# Side-chain replacements in a nanobody against a ClpX-type ZB domain-containing protein

The surface covered by this nanobody is a patch of helices and loops on a ClpX-type ZB domain-containing protein from Bacilli, mixing aromatic, aliphatic and charged side chains. All structures and binding outcomes described here come from computation, not measurement.

Target sequence: MNNELAGLYECFNKDGIALFTDKLIEFINKYEYVFSKFVFKDTLEAIKKFDSIDFYLGTSEDNLEAMVFHYSGQMKKATEEEICYNVIHLIWDIATFMTQEVCPSCQDENLKIASSIDGTKIYKTCDNCLITILNNEFIDRPQEMISATKEQVNKIV

Starting nanobody: QVQLVETGGGLVQAGGSLRLSCATSGFPFSLNHMGWYRQAPGKERELVASISDKGRTNYADSVKGRFTISRDNAKNTISLEMNSLKPDDTAVYYCNIIPKGFGFKINWGQGTQVTVSS

Folding the sequences together gives this model.
């Protein structure tokens, strides 16, 4: 598990973001029994079905290559929980579209577009402040949300 | 196993100061946004201060200028320095991760009681 993930991270530059993302999804499917210990069931089932072609990738990270390379060394000795956390957050960072709209709360981070698990609600959210906006109103942050697809993003932007 | 242990609470007079500490273990602390939350009796738990994995801080309006969050990645701890305390700051204070979007299962700690007398 550890060396396999570190190997995937080390290949980021050769693979490119789309293939890398799809390989992370395959890794999650292969080790589902580990991820299910730490990721909510509906969230995990949704992420397992991600296909990189359905998402705008890499819109939020200027230094993604350097970040992934840094994580590769850490994953060689990481616990199962640390692995699951890193993989899930890396997918969020890669696949979640960052808008040009500045967060109204902190004013230093741009809002991201997220979806409810069932796809019926499209949120704007800030990774720093955790504010969540639905239909132009602030709401309590849902316990579960996923990256919005290209189709969902295009309906709002 | 993930653990979150809050300390440093107590009874203090209005205008006084306290410093809370949160010891963490069992998760990749340096990769996480971290926050201090509080819950007063009969109220919802609320986020009062946050610190990103890169050290960027944010505060609820009710505590801006009075509270300072900090982190020590070498010790896997976060702290909350609370100054100019008011009776309305009376609550149980908790630390936790702040997930970026995908839900991750971390249970709350016991918290630490802060009581501010008038």
């Amino acid at each position: 598990m550890n060396n396999e993930l570190a190997g995937l991270y080390e290949c980021f530059n050769k693979d490119g973001i789309a293939l890398f993302t799809d390989k992370l999804i395959e890794f999650i499917n292969k080790y589902e029994y580990v991820f299910s210990k730490f990721v909510f069931k509906d969230t995990l089932e949704a992420i397992k079905k991600f296909d990189s072609i359905d998402f705008y990738l890499g819109t939020s990270e200027d230094n993604l290559e350097a970040m992934v390379f840094h994580y590769s060394g850490q994953m060689k000795k990481a616990t199962e929980e640390e692995i699951c956390y890193n993989v899930i957050h890396l997918i969020w960072d890669i696949a979640t579209f960052m808008t040009q709209e500045v967060c109204p709360s902190c004013q230093d981070e741009n809002l991201k577009i997220a979806s409810s698990i069932d796809g019926t609600k499209i949120y704007k959210t800030c990774d720093n402040c955790l504010i969540t906006i639905l239909n132009n109103e602030f709401i309590d942050r849902p316990q579960e949300m996923i990256s919005a697809t290209k189709e969902q993003v295009n309906k709002i932007v | 196993q993930v653990q979150l242990v809050e300390t440093g609470g107590g009874l203090v007079q209005a205008g006084g100061s306290l410093r809370l500490s949160c010891a963490t273990s069992g998760f990749p602390f340096s990769l996480n946004h971290m926050g201090w939350y509080r819950q007063a009796p009969g109220k919802e738990r609320e986020l009062v201060a946050s610190i990103s994995d890169k050290g960027r801080t944010n505060y609820a309006d009710s505590v801006k200028g009075r509270f300072t969050i900090s982190r020590d990645n070498a010790k896997n701890t976060i702290s909350l320095e609370m100054n100019s305390l008011k009776p309305d700051d009376t609550a149980v204070y908790y630390c936790n991760i702040i997930p970026k979007g995908f839900g991750f299962k971390i249970n709350w700690g016991q918290g630490t009681q802060v009581t501010v007398s008038s």

Numbering is sequential along each chain. Every replacement is in the binder, and each candidate is built from and compared with the current lead, initially the starting nanobody.

## P99→A + F104→Q

In CDR3, the P99 backbone hydrogen-bonds to target R141, while F104 lies against target F38, V39, E81, C84 and Y85. The pair renders the binder neither more nor less potent in prediction, and the lead stands. The candidate's pose is uncertain, so contacts cannot explain this tolerance.

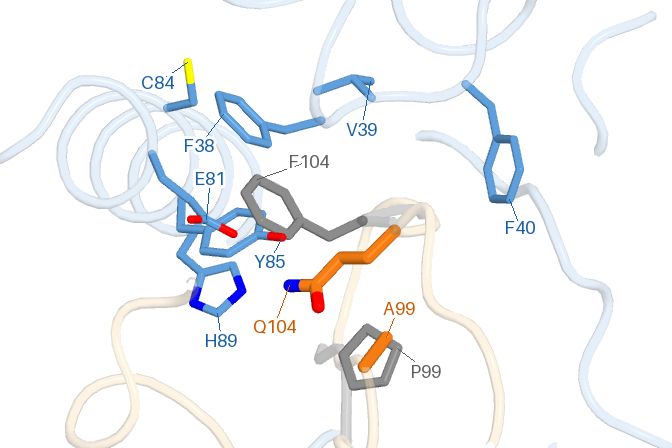
P99→A + F104→Q near target F38, V39 and Y85, with old side chains gray, new ones orange and target residues blue. In every panel, a dashed line is a polar contact in that particular model; a bond that most other predictions lack is treated as absent in the text.

## N58→R + G103→P

N58 in CDR2 rests on target C129, and G103 in CDR3 grazes target F38, V39, F40, T43 and Q143. Predicted binding by this variant resembles that of the lead, which is retained. R58 meets target C106 and P103 meets target F40, T43 and E144, but binder K105 loses target V39. Gains and losses may cancel.

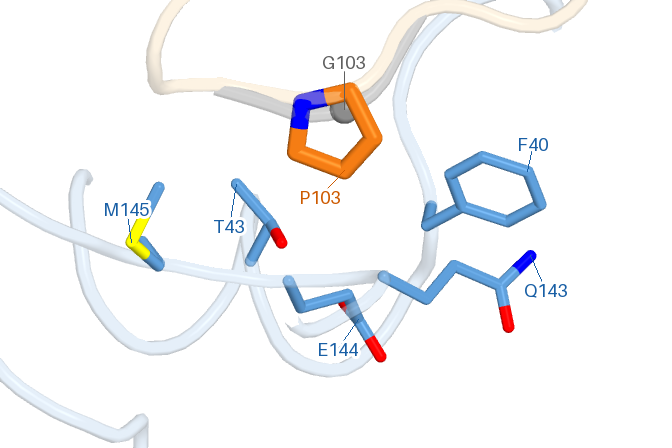
G103→P beside target F40, T43 and E144.

## N32→L + G103→P

N32 in CDR1 packs against and hydrogen-bonds to target Y85, while G103 only skims the region around target F40. In this binder, the pair boosts predicted binding, and both replacements are carried forward. P103 contacts target F40, Q143 and E144, and binder F27 gains target E81; L32 has no persistent partner. Proline may stiffen the loop usefully, but it brought no gain alongside N58→R, and neither replacement can take sole credit.

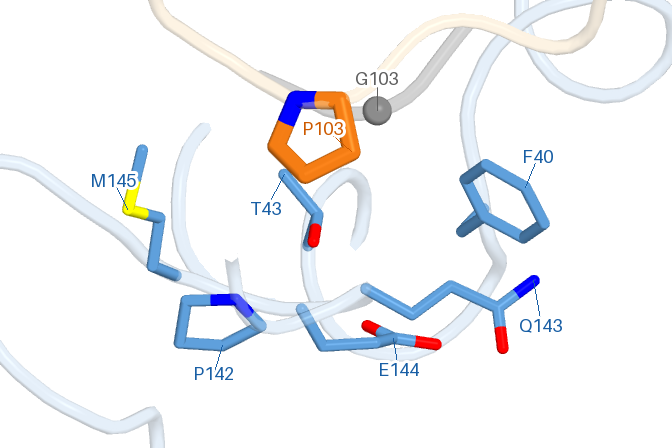
G103→P beside target F40, Q143 and E144.

## G101→S + F102→T

In CDR3, G101 lightly touches target H89, W92, R141 and M145. F102 sits in a largely hydrophobic pocket of target T43, I47, F50, I88, I91, W92 and I146. The pair produces much weaker predicted binding and is dropped. No reliable pose emerges, but serine may crowd the glycine's position, and small, polar threonine probably suits the pocket poorly.

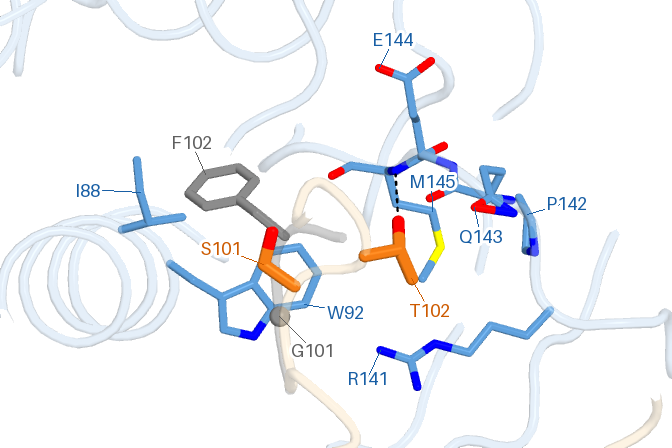
G101→S + F102→T near target I88, W92 and R141.

## F102→G + F104→L

F102 occupies the hydrophobic pocket, and F104 lies on target F38, E81, C84 and Y85. When these replacements enter the lead, predicted binding is weakened, so neither is kept. The pose is unresolved; a likely cost is the pocket left empty by glycine.

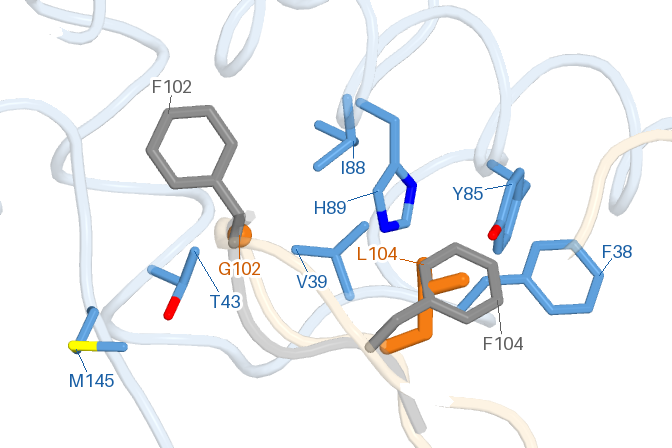
F102→G + F104→L near target F38, Y85 and I88.

## G26→S + F104→W

G26 in CDR1 brushes target E82, and F104 contacts target F38, E81, C84 and Y85. The pair moves predicted binding essentially nowhere, leaving the lead in place. S26 only grazes target T79 and E82, while W104 trades target E81 for V39. The site appears to accommodate a larger ring.

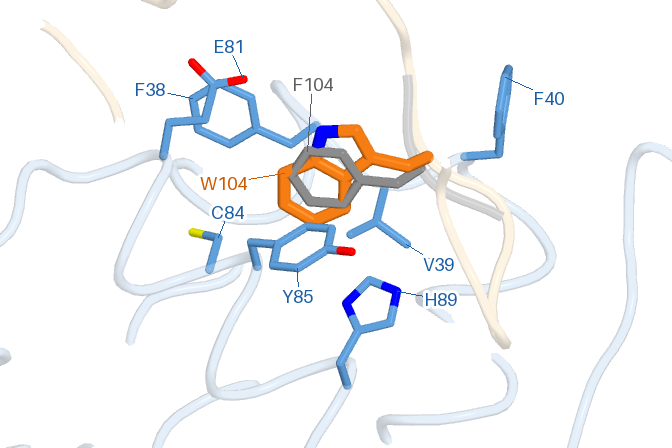
F104→W beside target F38, V39, C84 and Y85.

## S50→A + F104→I

S50 in CDR2 makes glancing contact with target N128, and F104 rests on the patch around target F38 and Y85. The pair renders the binder about equally potent in prediction and is not adopted. A50 has no lasting contact, and I104 retains only target Y85, suggesting that full aromatic packing here is dispensable.

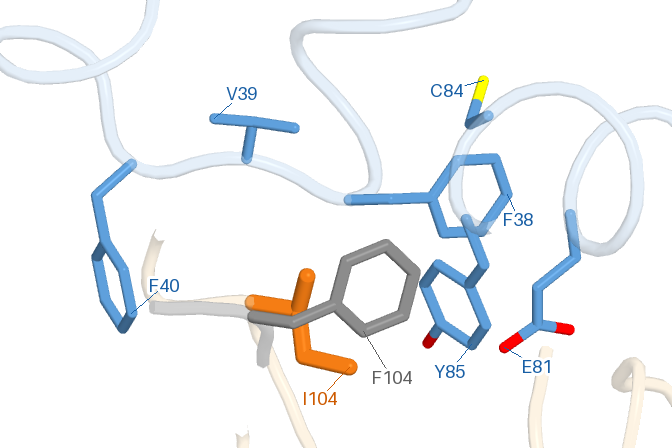
F104→I near target F38 and Y85.

## D53→R + G101→I

D53 in CDR2 has no stable target partner, and G101 lies close to target H89, W92 and R141. Predicted binding by this variant trails far behind the lead, which stays. No dependable pose is available. Branched isoleucine may not fit where glycine does, although the charge reversal at binder position 53 could contribute.

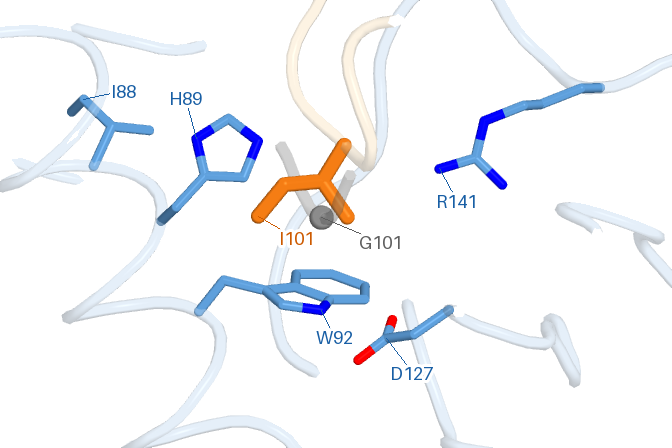
G101→I near target H89, W92 and R141.

## G101→R + F104→E

G101 skims target H89, W92 and R141, while F104 packs against a patch that includes target E81. In this binder, the pair sharply reduces predicted binding and is discarded. The pose is uncertain, but each new charge could face a like one: R101 near target R141, and E104 near target E81. Arginine's bulk may also matter.

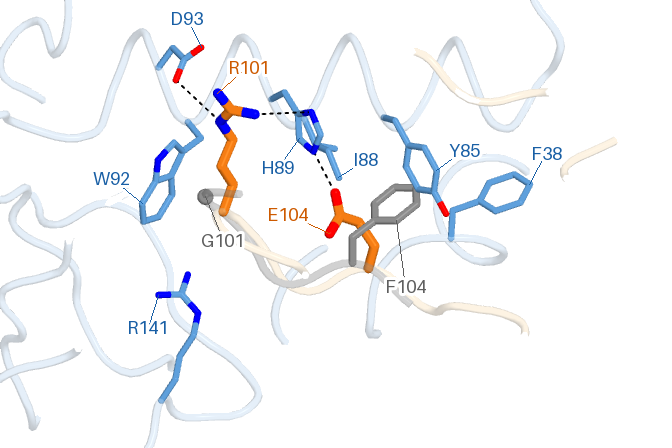
G101→R + F104→E near target F38, Y85, W92 and R141.

## P103→F + K105→M

P103 contacts target F40, Q143 and E144. K105, also in CDR3, hydrogen-bonds to the target S36 backbone, pairs backbones with target F38, and lies against target F38 and F40. The result is weaker predicted binding, and the lead is unchanged. Without a trustworthy pose, the cause is open: methionine lacks lysine's hydrogen-bonding amine, and phenylalanine may be too bulky.

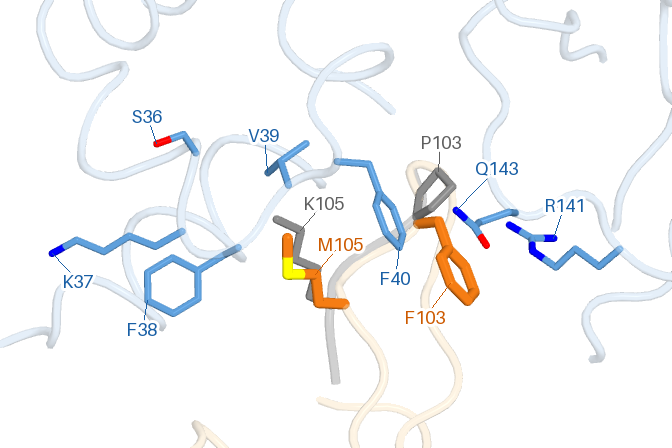
P103→F + K105→M near target S36, F38 and F40.

## P103→S + F104→W

P103 rests on target F40, Q143 and E144, and F104 on target F38, E81, C84 and Y85. With this pair introduced, predicted binding is essentially unchanged, and the lead holds. S103 keeps target F40 and E144 and hydrogen-bonds to target T43, perhaps compensating for the lost proline. W104 exchanges target E81 for V39 and I88.

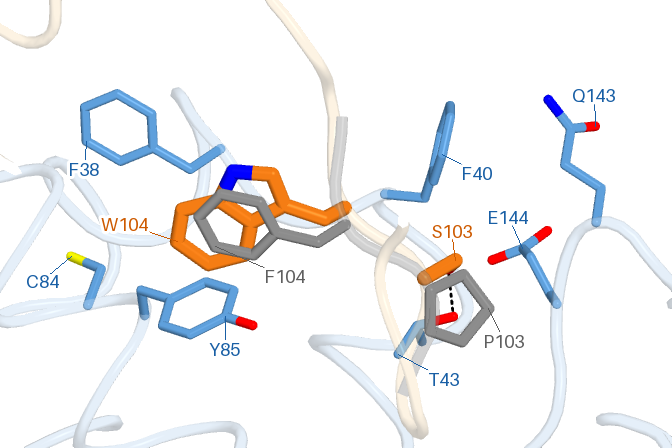
P103→S + F104→W beside target F38, F40, T43 and Y85.

## K100→Y + F102→I

K100 in CDR3 forms a salt bridge with target D93, makes a backbone hydrogen bond to target H89, and touches target H89 and D127. F102 fills the hydrophobic pocket. The pair pushes predicted binding upward and becomes part of the lead.

Y100 preserves the H89 and D127 contacts, hydrogen-bonds to target D93 and adds packing on target W92. I102 contacts target I47, I88 and W92. Elsewhere, binder F27 shifts from target E81 to M75 and E82, binder K54 gains a salt bridge to target E61, and binder R56 loses one to target D108. Tyrosine plausibly suits the mixed aromatic and acidic surroundings while isoleucine keeps the pocket hydrophobic, but their effects are not separated.

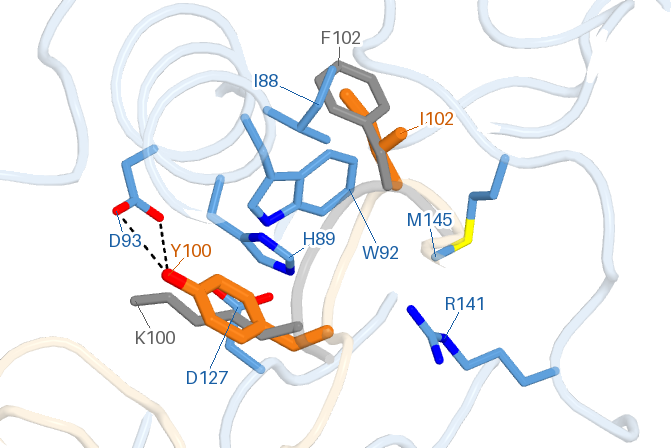
K100→Y + F102→I beside target I88, H89, W92 and D93.

## P28→K + F104→W

P28 in CDR1 just reaches target Q74, and F104 lies on target F38, E81, C84 and Y85. The pair renders the binder less potent in prediction and is set aside. K28 packs against target E82 with a backbone hydrogen bond but no salt bridge, and W104 again reaches target V39 and I88. Binder F27 moves from target M75 to E81 and Y85, and binder R56 loses a hydrogen bond to the target D108 backbone. These shifts may outweigh the new contacts.

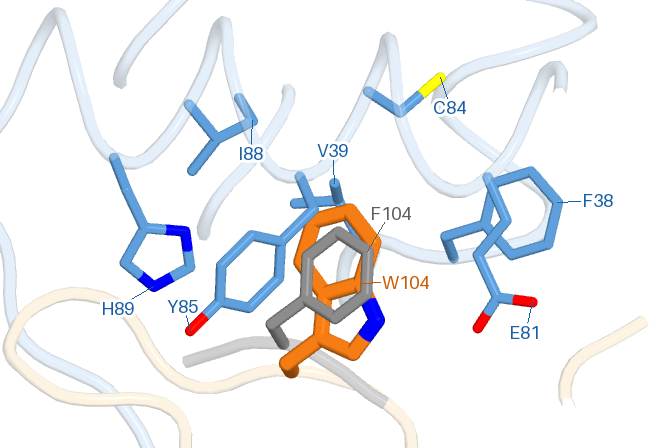
F104→W beside target F38, V39, Y85 and I88.

## T57→W + G101→H

T57 in CDR2 grazes target D108 and N128, and the G101 backbone hydrogen-bonds to target R141. Predicted binding by this variant falls far below that of the lead, which is retained. The pose is unreliable. Serine, isoleucine, arginine and histidine at binder position 101 all accompany large losses, suggesting a need for glycine's size or flexibility, although none is tested alone.

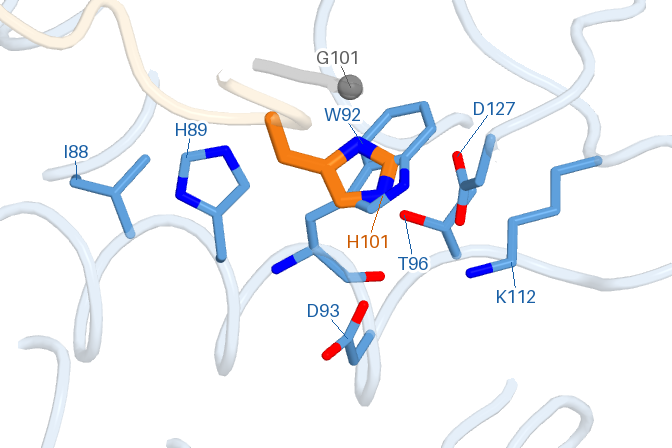
G101→H, with the variant overlaid on the earlier design's pose, near target H89, W92 and D93.

## F27→G + P28→K

F27 in CDR1 packs on target M75, A78 and E82, with a backbone hydrogen bond to E82; P28 brushes target Q74. In this binder, the pair boosts predicted binding and is carried forward. G27 has no steady contact, and binder K54 loses its salt bridge to target E61. K28, however, now forms a salt bridge with target E82 and hydrogen-bonds to the target K77 backbone. Removing the neighboring ring may let lysine adopt a position it did not reach beside F27.

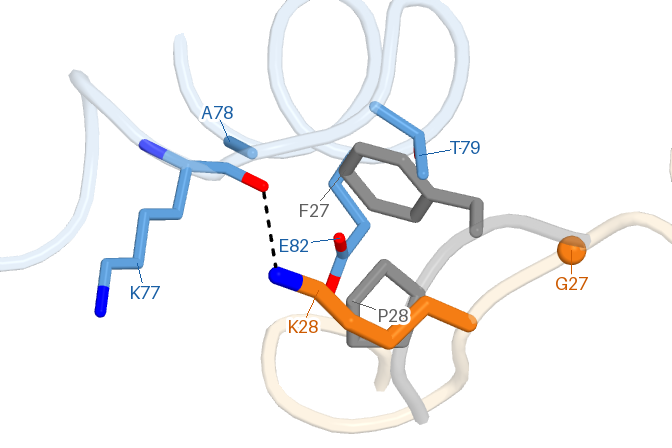
F27→G + P28→K near target K77, T79 and E82, with the old binder overlaid on the new pose.

## F104→W + I106→Q

F104 contacts target F38, E81, C84 and Y85, whereas I106 in CDR3 has no consistent partner. The pair produces tighter predicted binding, and both replacements are kept. W104 spans target F38, V39, C84, Y85, I88 and H89, and binder I102 gains target I146. Q106 makes no steady contact. Broader packing may help, but tryptophan accompanied no gain in earlier candidates, so the surrounding sequence or an indirect effect of Q106 probably matters.

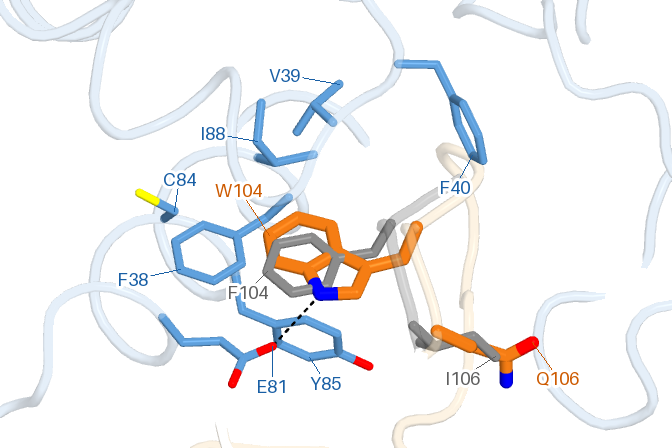
F104→W + I106→Q near target F38, V39, Y85 and I88.

## The final design and what the target favors

The best design overall carries F27→G + P28→K + N32→L + K100→Y + F102→I + G103→P + F104→W + I106→Q. Its predicted binding far exceeds that of the starting nanobody, and its interface is modelled with confidence.

Final sequence: QVQLVETGGGLVQAGGSLRLSCATSGGKFSLLHMGWYRQAPGKERELVASISDKGRTNYADSVKGRFTISRDNAKNTISLEMNSLKPDDTAVYYCNIIPYGIPWKQNWGQGTQVTVSS

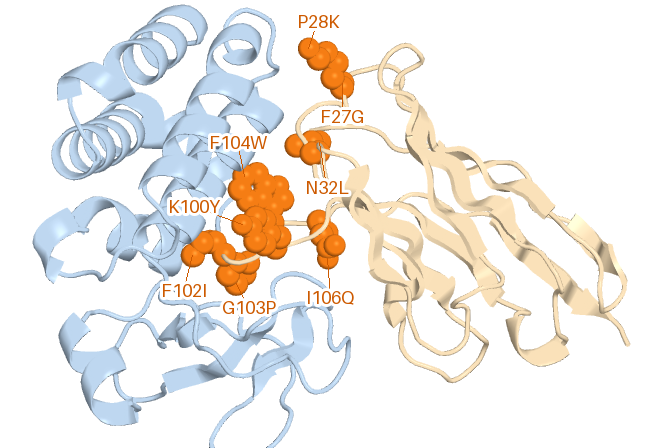
The final complex, with the target pale blue, the binder pale orange and side chains that differ from the start as orange spheres.

The predictions favor an interface centered on binder positions 100 to 105. They support tyrosine at 100 against target H89 and W92, glycine at 101 beside target R141, and a sizeable hydrophobic side chain at 102 against target I47, I88 and W92. Compact proline or serine suits 103, next to target F40. Position 104 is more permissive, with tryptophan covering the patch around target F38 and Y85 in the best design. Lysine at 105 holds the backbone of target S36 and F38. In CDR1, the predictions favor lysine at 28, paired with glycine at 27, facing target E82, while binder L32 ends up against target E82 and Y85.

The models argue against any side chain at binder position 101 and against a tiny or polar residue at 102. More tentatively, they disfavor an acid at 104, a bulky ring at 103 combined with loss of K105, and K28 beside F27. Because all replacements are tested in pairs, these preferences remain inferences.